Reading a Binder Interface on a DUF503 Domain, One Substitution at a Time

A tryptophan near the end of the target chain is the landmark of this site: a broad aromatic side chain on a strand, with charged neighbours on both sides. The target is a DUF503 domain-containing protein from Bacillota, and the binder is a 92-residue minibinder. Every structure and every effect on binding described here is computed from models, and none has been tested in the laboratory.

Target sequence: MVVGVCRLQLRLPETFSLKDKRRIIKSLQDKIKARFNLSVAEVAFQEEKDLSELALAAVGTARDPVHRMFMKSLELVENDGRGEVLGVEVEWR
Starting binder sequence: HLTEKERKERELESRIDNLIILPEFIEMIKKSLPEYIVESARMVANGEASEEQAEKFKETIERRAKSIEELKERLPRVFNEIIEFKKEVEAL

Folding the sequences together gives this model.
Amino acid sequence: MVVGVCRLQLRLPETFSLKDKRRIIKSLQDKIKARFNLSVAEVAFQEEKDLSELALAAVGTARDPVHRMFMKSLELVENDGRGEVLGVEVEWR
Amino acid sequence: HLTEKERKERELESRIDNLIILPEFIEMIKKSLPEYIVESARMVANGEASEEQAEKFKETIERRAKSIEELKERLPRVFNEIIEFKKEVEAL
Repeated sequence: MVVGVCRLQLRLPETFSLKDKRRIIKSLQDKIKARFNLSVAEVAFQEEKDLSELALAAVGTARDPVHRMFMKSLELVENDGRGEVLGVEVEWR
Repeated sequence: HLTEKERKERELESRIDNLIILPEFIEMIKKSLPEYIVESARMVANGEASEEQAEKFKETIERRAKSIEELKERLPRVFNEIIEFKKEVEAL
């Protein structure tokens, strides 16, 4: 059994209000959850209009499938275009 | 209960995975950046972007290109940190 956490650091360059940022972040979380069996939450920069950190978490039997879900989630965010991924970090428990 | 050595061995595995992620992340930016440039240029050429939007496109392009360079510079540094951390774990 493995437990993985992936942290995505995001910049939202075209938001002008915290309300706009929250709408985009919620949309990204919903897109990720619609495609992958992941828990998703904003874990930092909740009060910043142009920054966010999302945490993705999963339980699996092996690392490789969980790692692939994290990388596909990263790709989903990049292809969406509203958020610029500044960094990605994975931790295994 | 995990021993200190066992906790550090798990950390070593995470550090290795984070090193593996860097090339994948670099390649993802390399794929997405040309598409962003083309679309940004199309918007400017078609009069669909204000001067302010065009300046933000330029800033984003510059920052994402710089991110590739910074991520590449991190690769040897992170590799060396893993080597030093492994020595520390083996000494326990």

The tryptophan is the target's W92. The strand leading to it, from E84 to R93, forms one side of the site, and a target helix carrying R63, H67, M71, L74, E75 and E78 forms the other. In the starting model, the binder's helix 1 lies along both, with I21 and F25 among its greasy contacts, while helix 2 adds charged contacts through R63 and R64. Both chains have an R63 and an E84, so watch whose residue is meant. Each step changes the parent sequence, the best predicted design so far; a change is kept only if predicted binding improves.

What happens if D17, on the binder's helix 1, loses its side chain altogether? In the parent sequence this aspartate hydrogen-bonds to the target's W92 and rests against it. The substitution is D17G. It is predicted to be beneficial, and G17 enters the parent sequence. Only light contact with the target's H67 and W92 remains, and the binder's I21 no longer touches V90, so the contacts do not explain the gain. One possibility is that a charged group pays a price for sitting against a large aromatic ring.

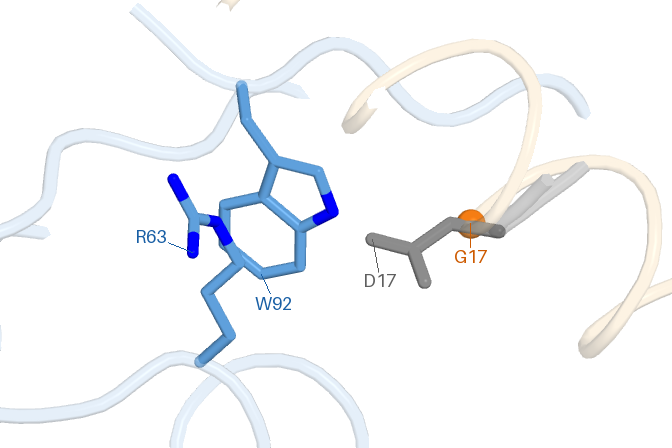
Close-up of D17G near the target's R63 and W92, with the old side chain in gray, the new one in orange and the target's residues in blue. These views use one predicted model apiece and draw its polar contacts as dashes; the discussion ignores those that don't recur across predictions.

Can lysine stand in for arginine at the binder's position 63, on helix 2? The parent R63 forms a salt bridge with the target's E84 and also lies close to the target's R11, a like charge. R63K keeps the positive charge but changes the group that carries it. The substitution is predicted to be strongly deleterious, and R63 stays. The variant gives no reliable pose, so its new contacts cannot be read. Charge alone seems not to be enough here; arginine's larger, flatter head group probably matters.

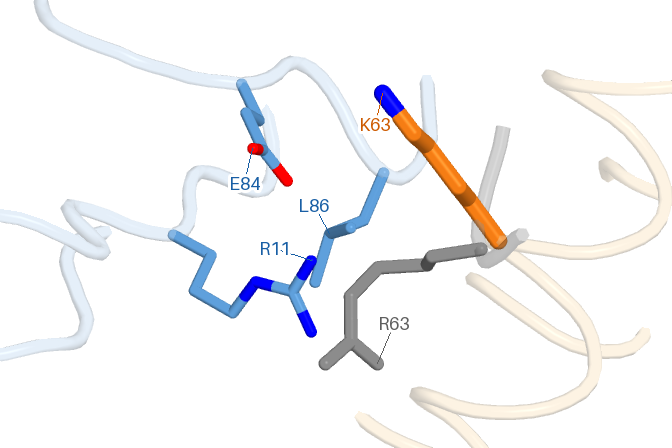
Close-up of R63K on the binder, with the target's R11, E84 and L86 drawn.

Would a long, positive side chain be useful at S14, with the target's acidic E91 so near? The parent serine, on helix 1, touches E91 and hydrogen-bonds to the backbone of W92. The substitution is S14K. Predicted binding is much weaker, and serine is retained. K14 does form a salt bridge with E91, but the hydrogen bond to W92's backbone is gone, and nearby binder residues R10, E13 and N18 each lose a contact. The new charge pair apparently does not repay what the longer side chain disturbs.

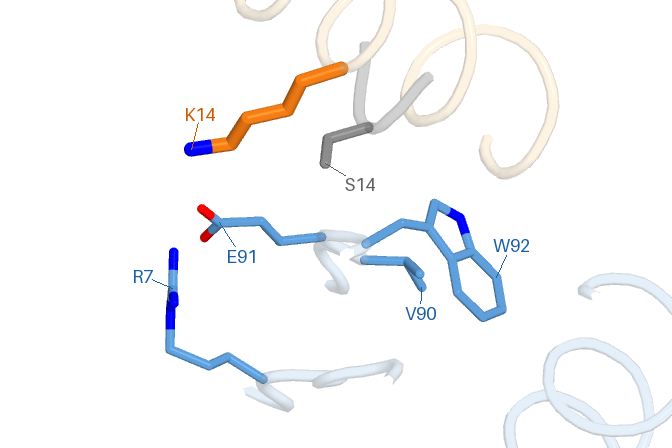
Close-up of S14K, with the target's R7, V90, E91 and W92 drawn.

How much does E24 need its length and charge? This helix 1 glutamate hydrogen-bonds to the target's H67 and packs against M71. E24S leaves a small, neutral, polar side chain. The change is predicted to be strongly deleterious, so the parent sequence keeps E24. The model does not place this variant with confidence, which leaves the new contacts unknown. A likely reason is that serine is too short to do the work of glutamate at H67 and M71.

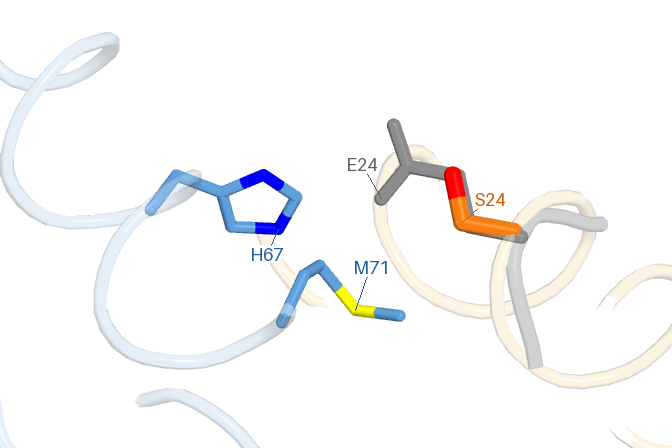
Close-up of E24S, with the target's H67 and M71 drawn.

Does the shape of a greasy side chain matter at position 28? M28 sits further along helix 1, against L74, E75 and E78 on the target's helix. M28L swaps a flexible, unbranched side chain for a branched one of similar size. Predicted binding is stronger, and L28 joins G17 in the parent sequence. Leucine keeps all three contacts and adds M71. It probably fills this greasy patch a little better.

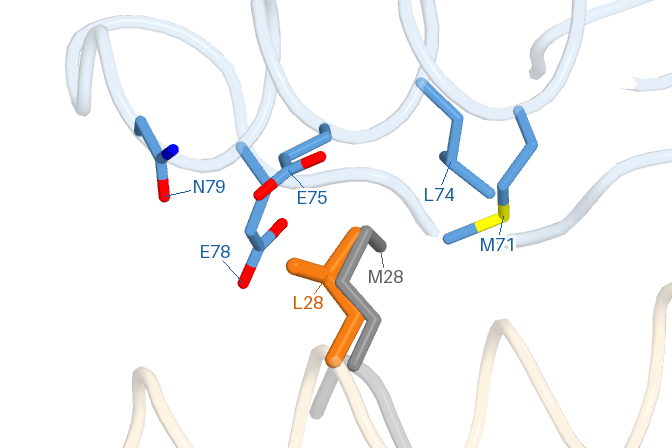
Close-up of M28L, with the target's M71, L74, E75, E78 and N79 drawn.

What if four interface positions change together: S14R, I21A, F25E and R63K? The old S14 holds W92's backbone, I21 packs on H67, V88 and V90, F25 covers L74 and the stretch from V85 to V88, and the binder's R63 pairs with the target's E84. As a set, these substitutions are predicted to be strongly deleterious, and none is kept. No dependable pose emerges. R63K alone already has a large predicted cost, so it may account for much of this one; the shares of the other three cannot be separated.

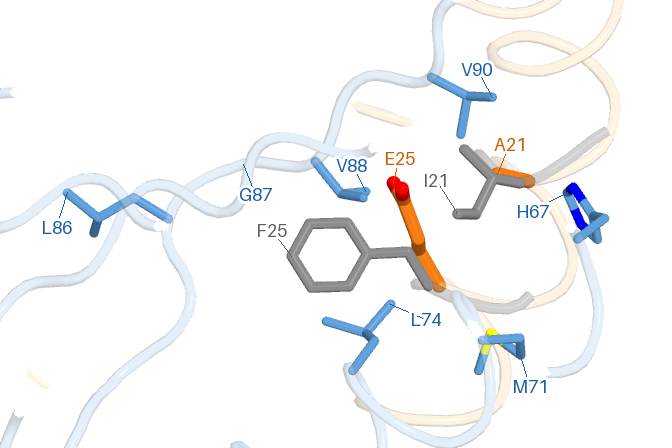
Close-up of F25E and I21A, laid onto the earlier design's pose, with target residues including H67, L74 and V88 drawn.

Can helix 1 take a greasier, reshuffled surface? This step combines E13I, N18F, F25L and L28F. E13 makes a salt bridge with the target's R63 and touches W92; N18 packs on E89 and V90 and hydrogen-bonds to V90's backbone; F25 and L28 cover the greasy middle of the site. Predicted binding is far weaker, and the parent sequence is unchanged. The variant's placement is too uncertain to show new contacts. Losing polar partners at 13 and 18 may contribute, but the set does not say which substitution is to blame.

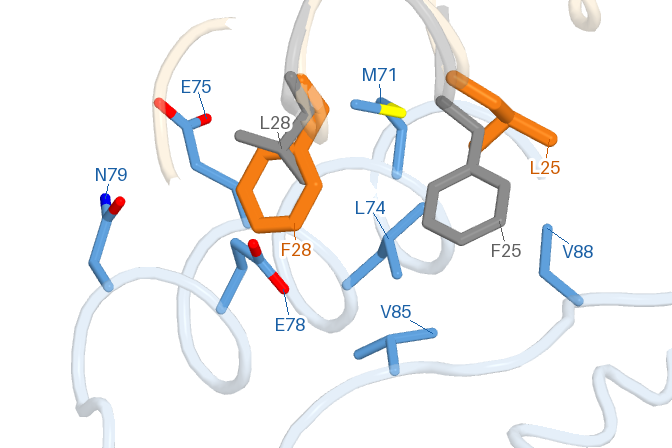
Close-up of F25L and L28F, laid onto the earlier design's pose, with target residues including M71, L74, E78 and V88 drawn.

And if bulk is added at the edges, with R10Y, G17L, N18R and R64Y? R10 packs on the target's R93, G17 makes only slight contact with H67, V90 and W92, N18 holds V90's backbone, and R64 on helix 2 forms a salt bridge with E78 while packing on E84. The combination is predicted to be strongly deleterious and is dropped. Again the model offers no trustworthy pose. R64Y removes a charge that faces two acidic residues, a plausible cost, though the four effects remain tangled.

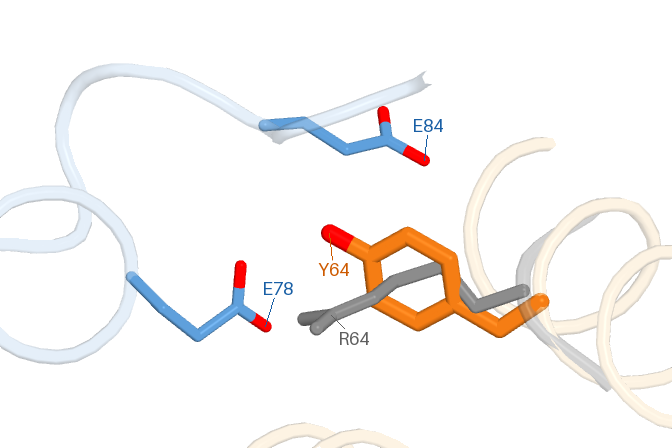
Close-up of R64Y, laid onto the earlier design's pose, with the target's E78 and E84 drawn.

Is there a milder way to retune helix 1? Here E13Q, F25L and I29L arrive together. E13 has its salt bridge with the target's R63 and a contact with W92, F25 spans L74 and V85 to V88, and I29 has no steady contact with the target. The trio is predicted to be beneficial, and all three enter the parent sequence. Q13 still touches R63, L25 keeps V85, G87 and V88, L29 now reaches E78, and I21 gains L74. The regained greasy contacts may help, but no single substitution can claim the result. F25L also appeared in the failed reshuffle, so leucine at 25 is unlikely to have been the whole problem there.

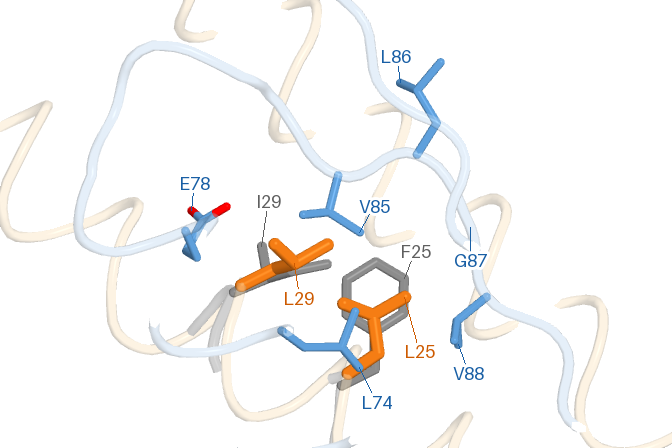
Close-up of F25L and I29L, with target residues including L74, E78, V85 and V88 drawn.

What can one extra methyl group do on helix 2? S67 only grazes the target's L86. S67T keeps the hydroxyl and adds a little greasy surface. This substitution is predicted to be beneficial, and T67 becomes part of the parent sequence. Threonine now packs properly on L86, and that added greasy contact is the likely reason.

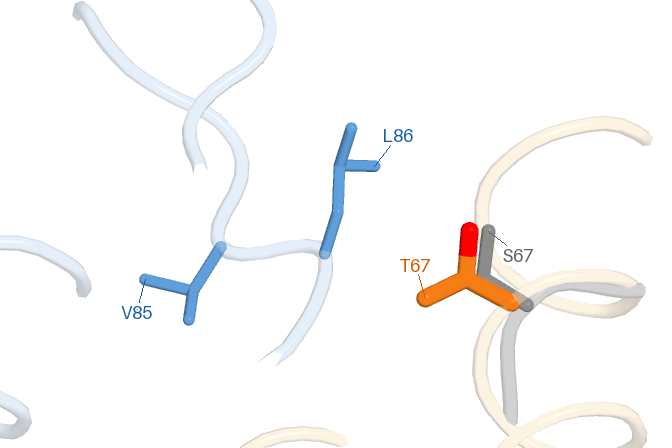
Close-up of S67T, with the target's V85 and L86 drawn.

Does R10, near the start of helix 1, need its charge? It packs on the target's R93, another arginine. R10Q makes the side chain neutral but leaves it polar. The substitution is predicted to be neutral, so the parent sequence keeps R10 for now. Q10 packs on R93 just as the arginine does, which fits the lack of change.

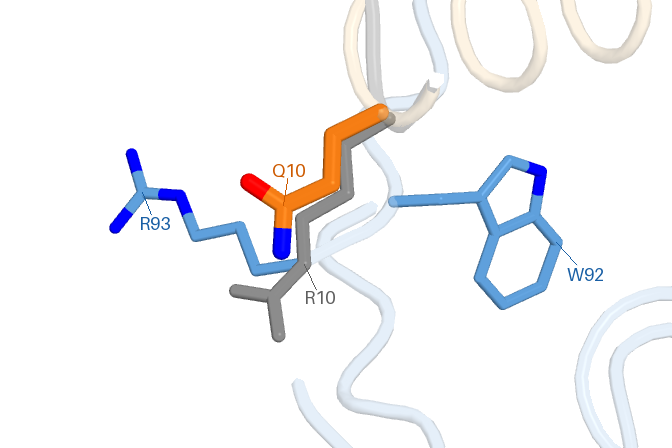
Close-up of R10Q, with the target's W92 and R93 drawn.

Can a residue away from the interface make a difference? P76, on helix 2, has no steady contact with the target, and P76K puts a long positive side chain there. Predicted binding is essentially unchanged, and P76 remains. K76 also finds no steady partner. The binder's R74 gains a hydrogen bond to the backbone of V88, but that brings no predicted benefit.

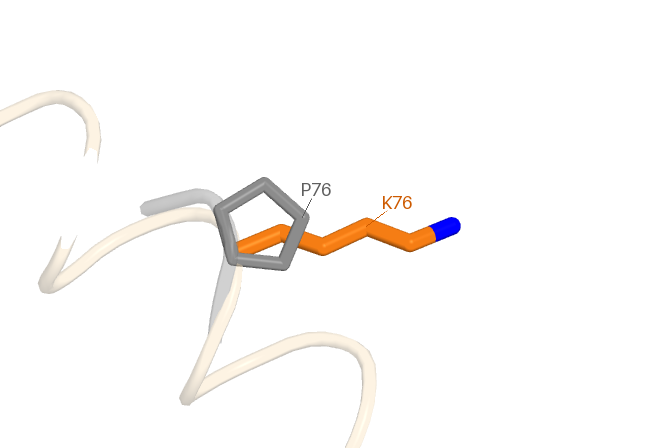
Close-up of P76K, where no target residue is close enough to be drawn.

What if R10Q returns in company, with P34A, I82V and E84A? R10 packs on R93; the binder's P34, I82 and E84 have no steady contact with the target. Together the four are predicted to be beneficial, and all are carried forward. The contacts do not explain this: Q10 still packs on R93, and A34, V82 and A84 touch nothing steadily. Since R10Q alone is neutral on this same parent sequence, the gain probably depends on the other three, perhaps through the binder's own fold.

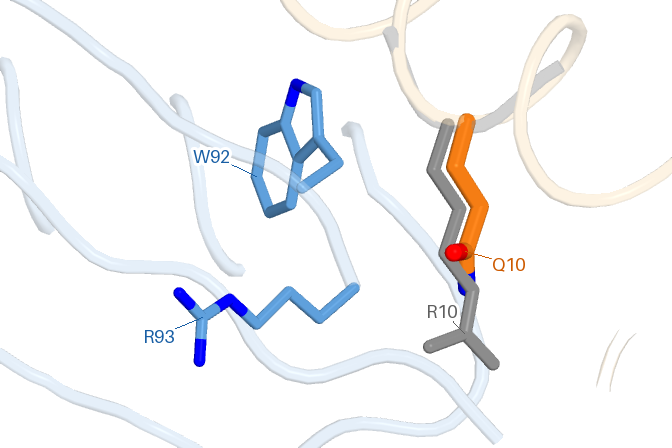
Close-up of R10Q in the four-substitution variant, with the target's W92 and R93 drawn.

If a positive charge does not suit position 14, might a negative one? S14 still touches E91 and hydrogen-bonds to W92's backbone. S14E is predicted to be deleterious, though less severely than S14K, and serine stays. E14 gains a salt bridge with the target's R93 but also sits against the acidic E91, and the bond to W92's backbone is lost. Both charged replacements lose that bond, the simplest reason they share.

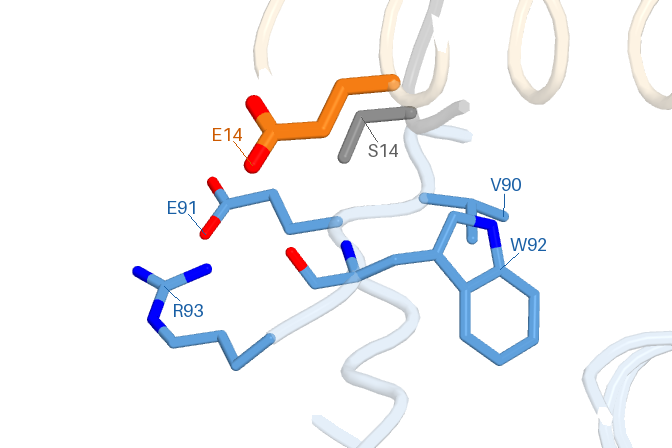
Close-up of S14E, with the target's V90, E91, W92 and R93 drawn.

Would restoring the charge at position 13 help? Q13 packs on the target's R63 and W92. Q13E reverses one of the earlier substitutions. It is predicted to be neutral, and Q13 stays. E13 recovers the salt bridge with R63 but loses its contact with W92, a trade that may simply balance out.

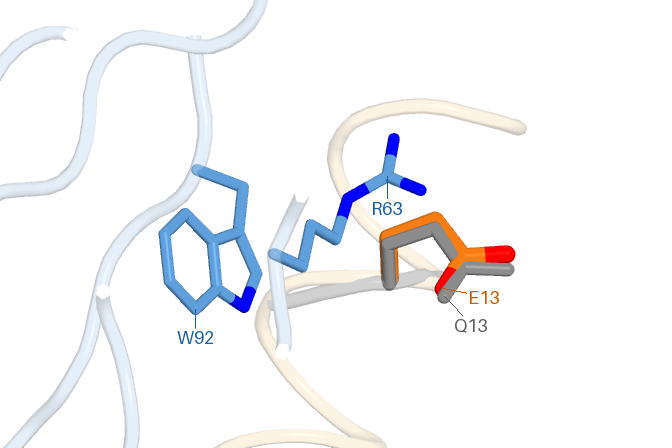
Close-up of Q13E, with the target's R63 and W92 drawn.

Does a positive charge at position 10 matter now? Q10 packs on the target's R93, and Q10K sets a lysine against that arginine. Predicted binding stays about the same, and glutamine is kept. K10 also packs on R93, so this position seems to accept several long polar side chains.

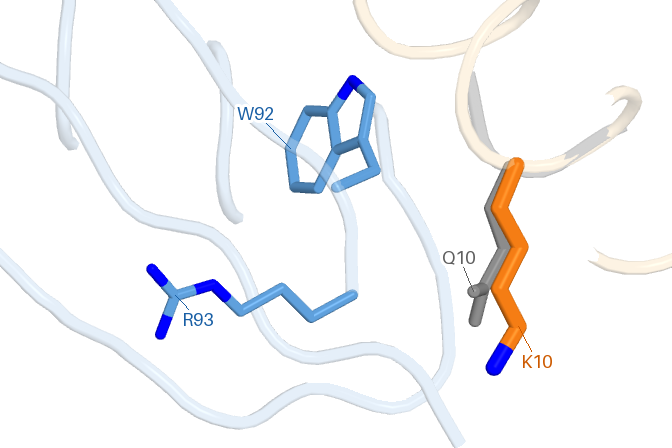
Close-up of Q10K, with the target's W92 and R93 drawn.

The best predicted design is therefore the parent sequence formed when R10Q, P34A, I82V and E84A came in together. It also carries E13Q, D17G, F25L, M28L, I29L and S67T, and its predicted binding is much stronger than that of the starting design.

Final binder sequence: HLTEKERKEQELQSRIGNLIILPELIELLKKSLAEYIVESARMVANGEASEEQAEKFKETIERRAKTIEELKERLPRVFNEVIAFKKEVEAL

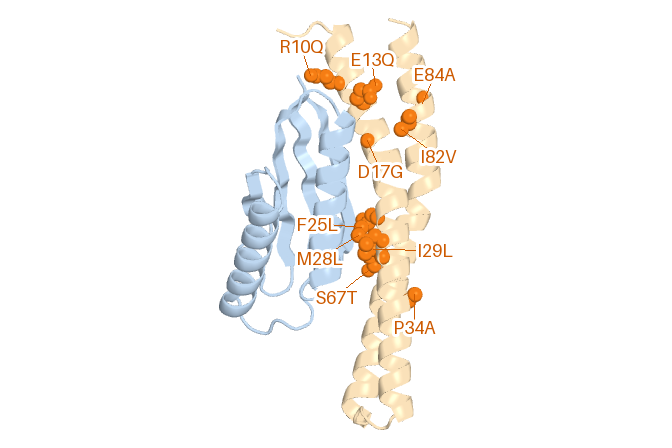
The whole final complex, with the target in pale blue, the binder in pale orange and the side chains that differ from the start as orange spheres.

What does this target want from a binder? The predictions favor a helix 1 with a greasy stripe facing H67, M71, L74 and V88. Leucine does well at 28, and leucines at 25 and 29 belong to a favorable set, though their separate shares are unknown. Beside the stripe, E24 should keep its length and charge for H67 and M71. Position 14 calls for a small side chain that can hydrogen-bond to W92's backbone; lysine and glutamate both form new salt bridges there, yet both are predicted to weaken binding. At 17, glycine is favored over aspartate. On helix 2, the predictions favor arginine at 63, facing the target's E84, and threonine at 67, against L86.

Other positions are more forgiving. Arginine, glutamine and lysine are nearly equivalent at 10, as are glutamine and glutamate at 13. N18, I21 and R64 make sensible contacts in the final model, but they change only within failed groups, so their individual importance is open. The main things to avoid are trading R63 for lysine, shortening E24, and placing a long charged side chain at 14 for the sake of one more salt bridge.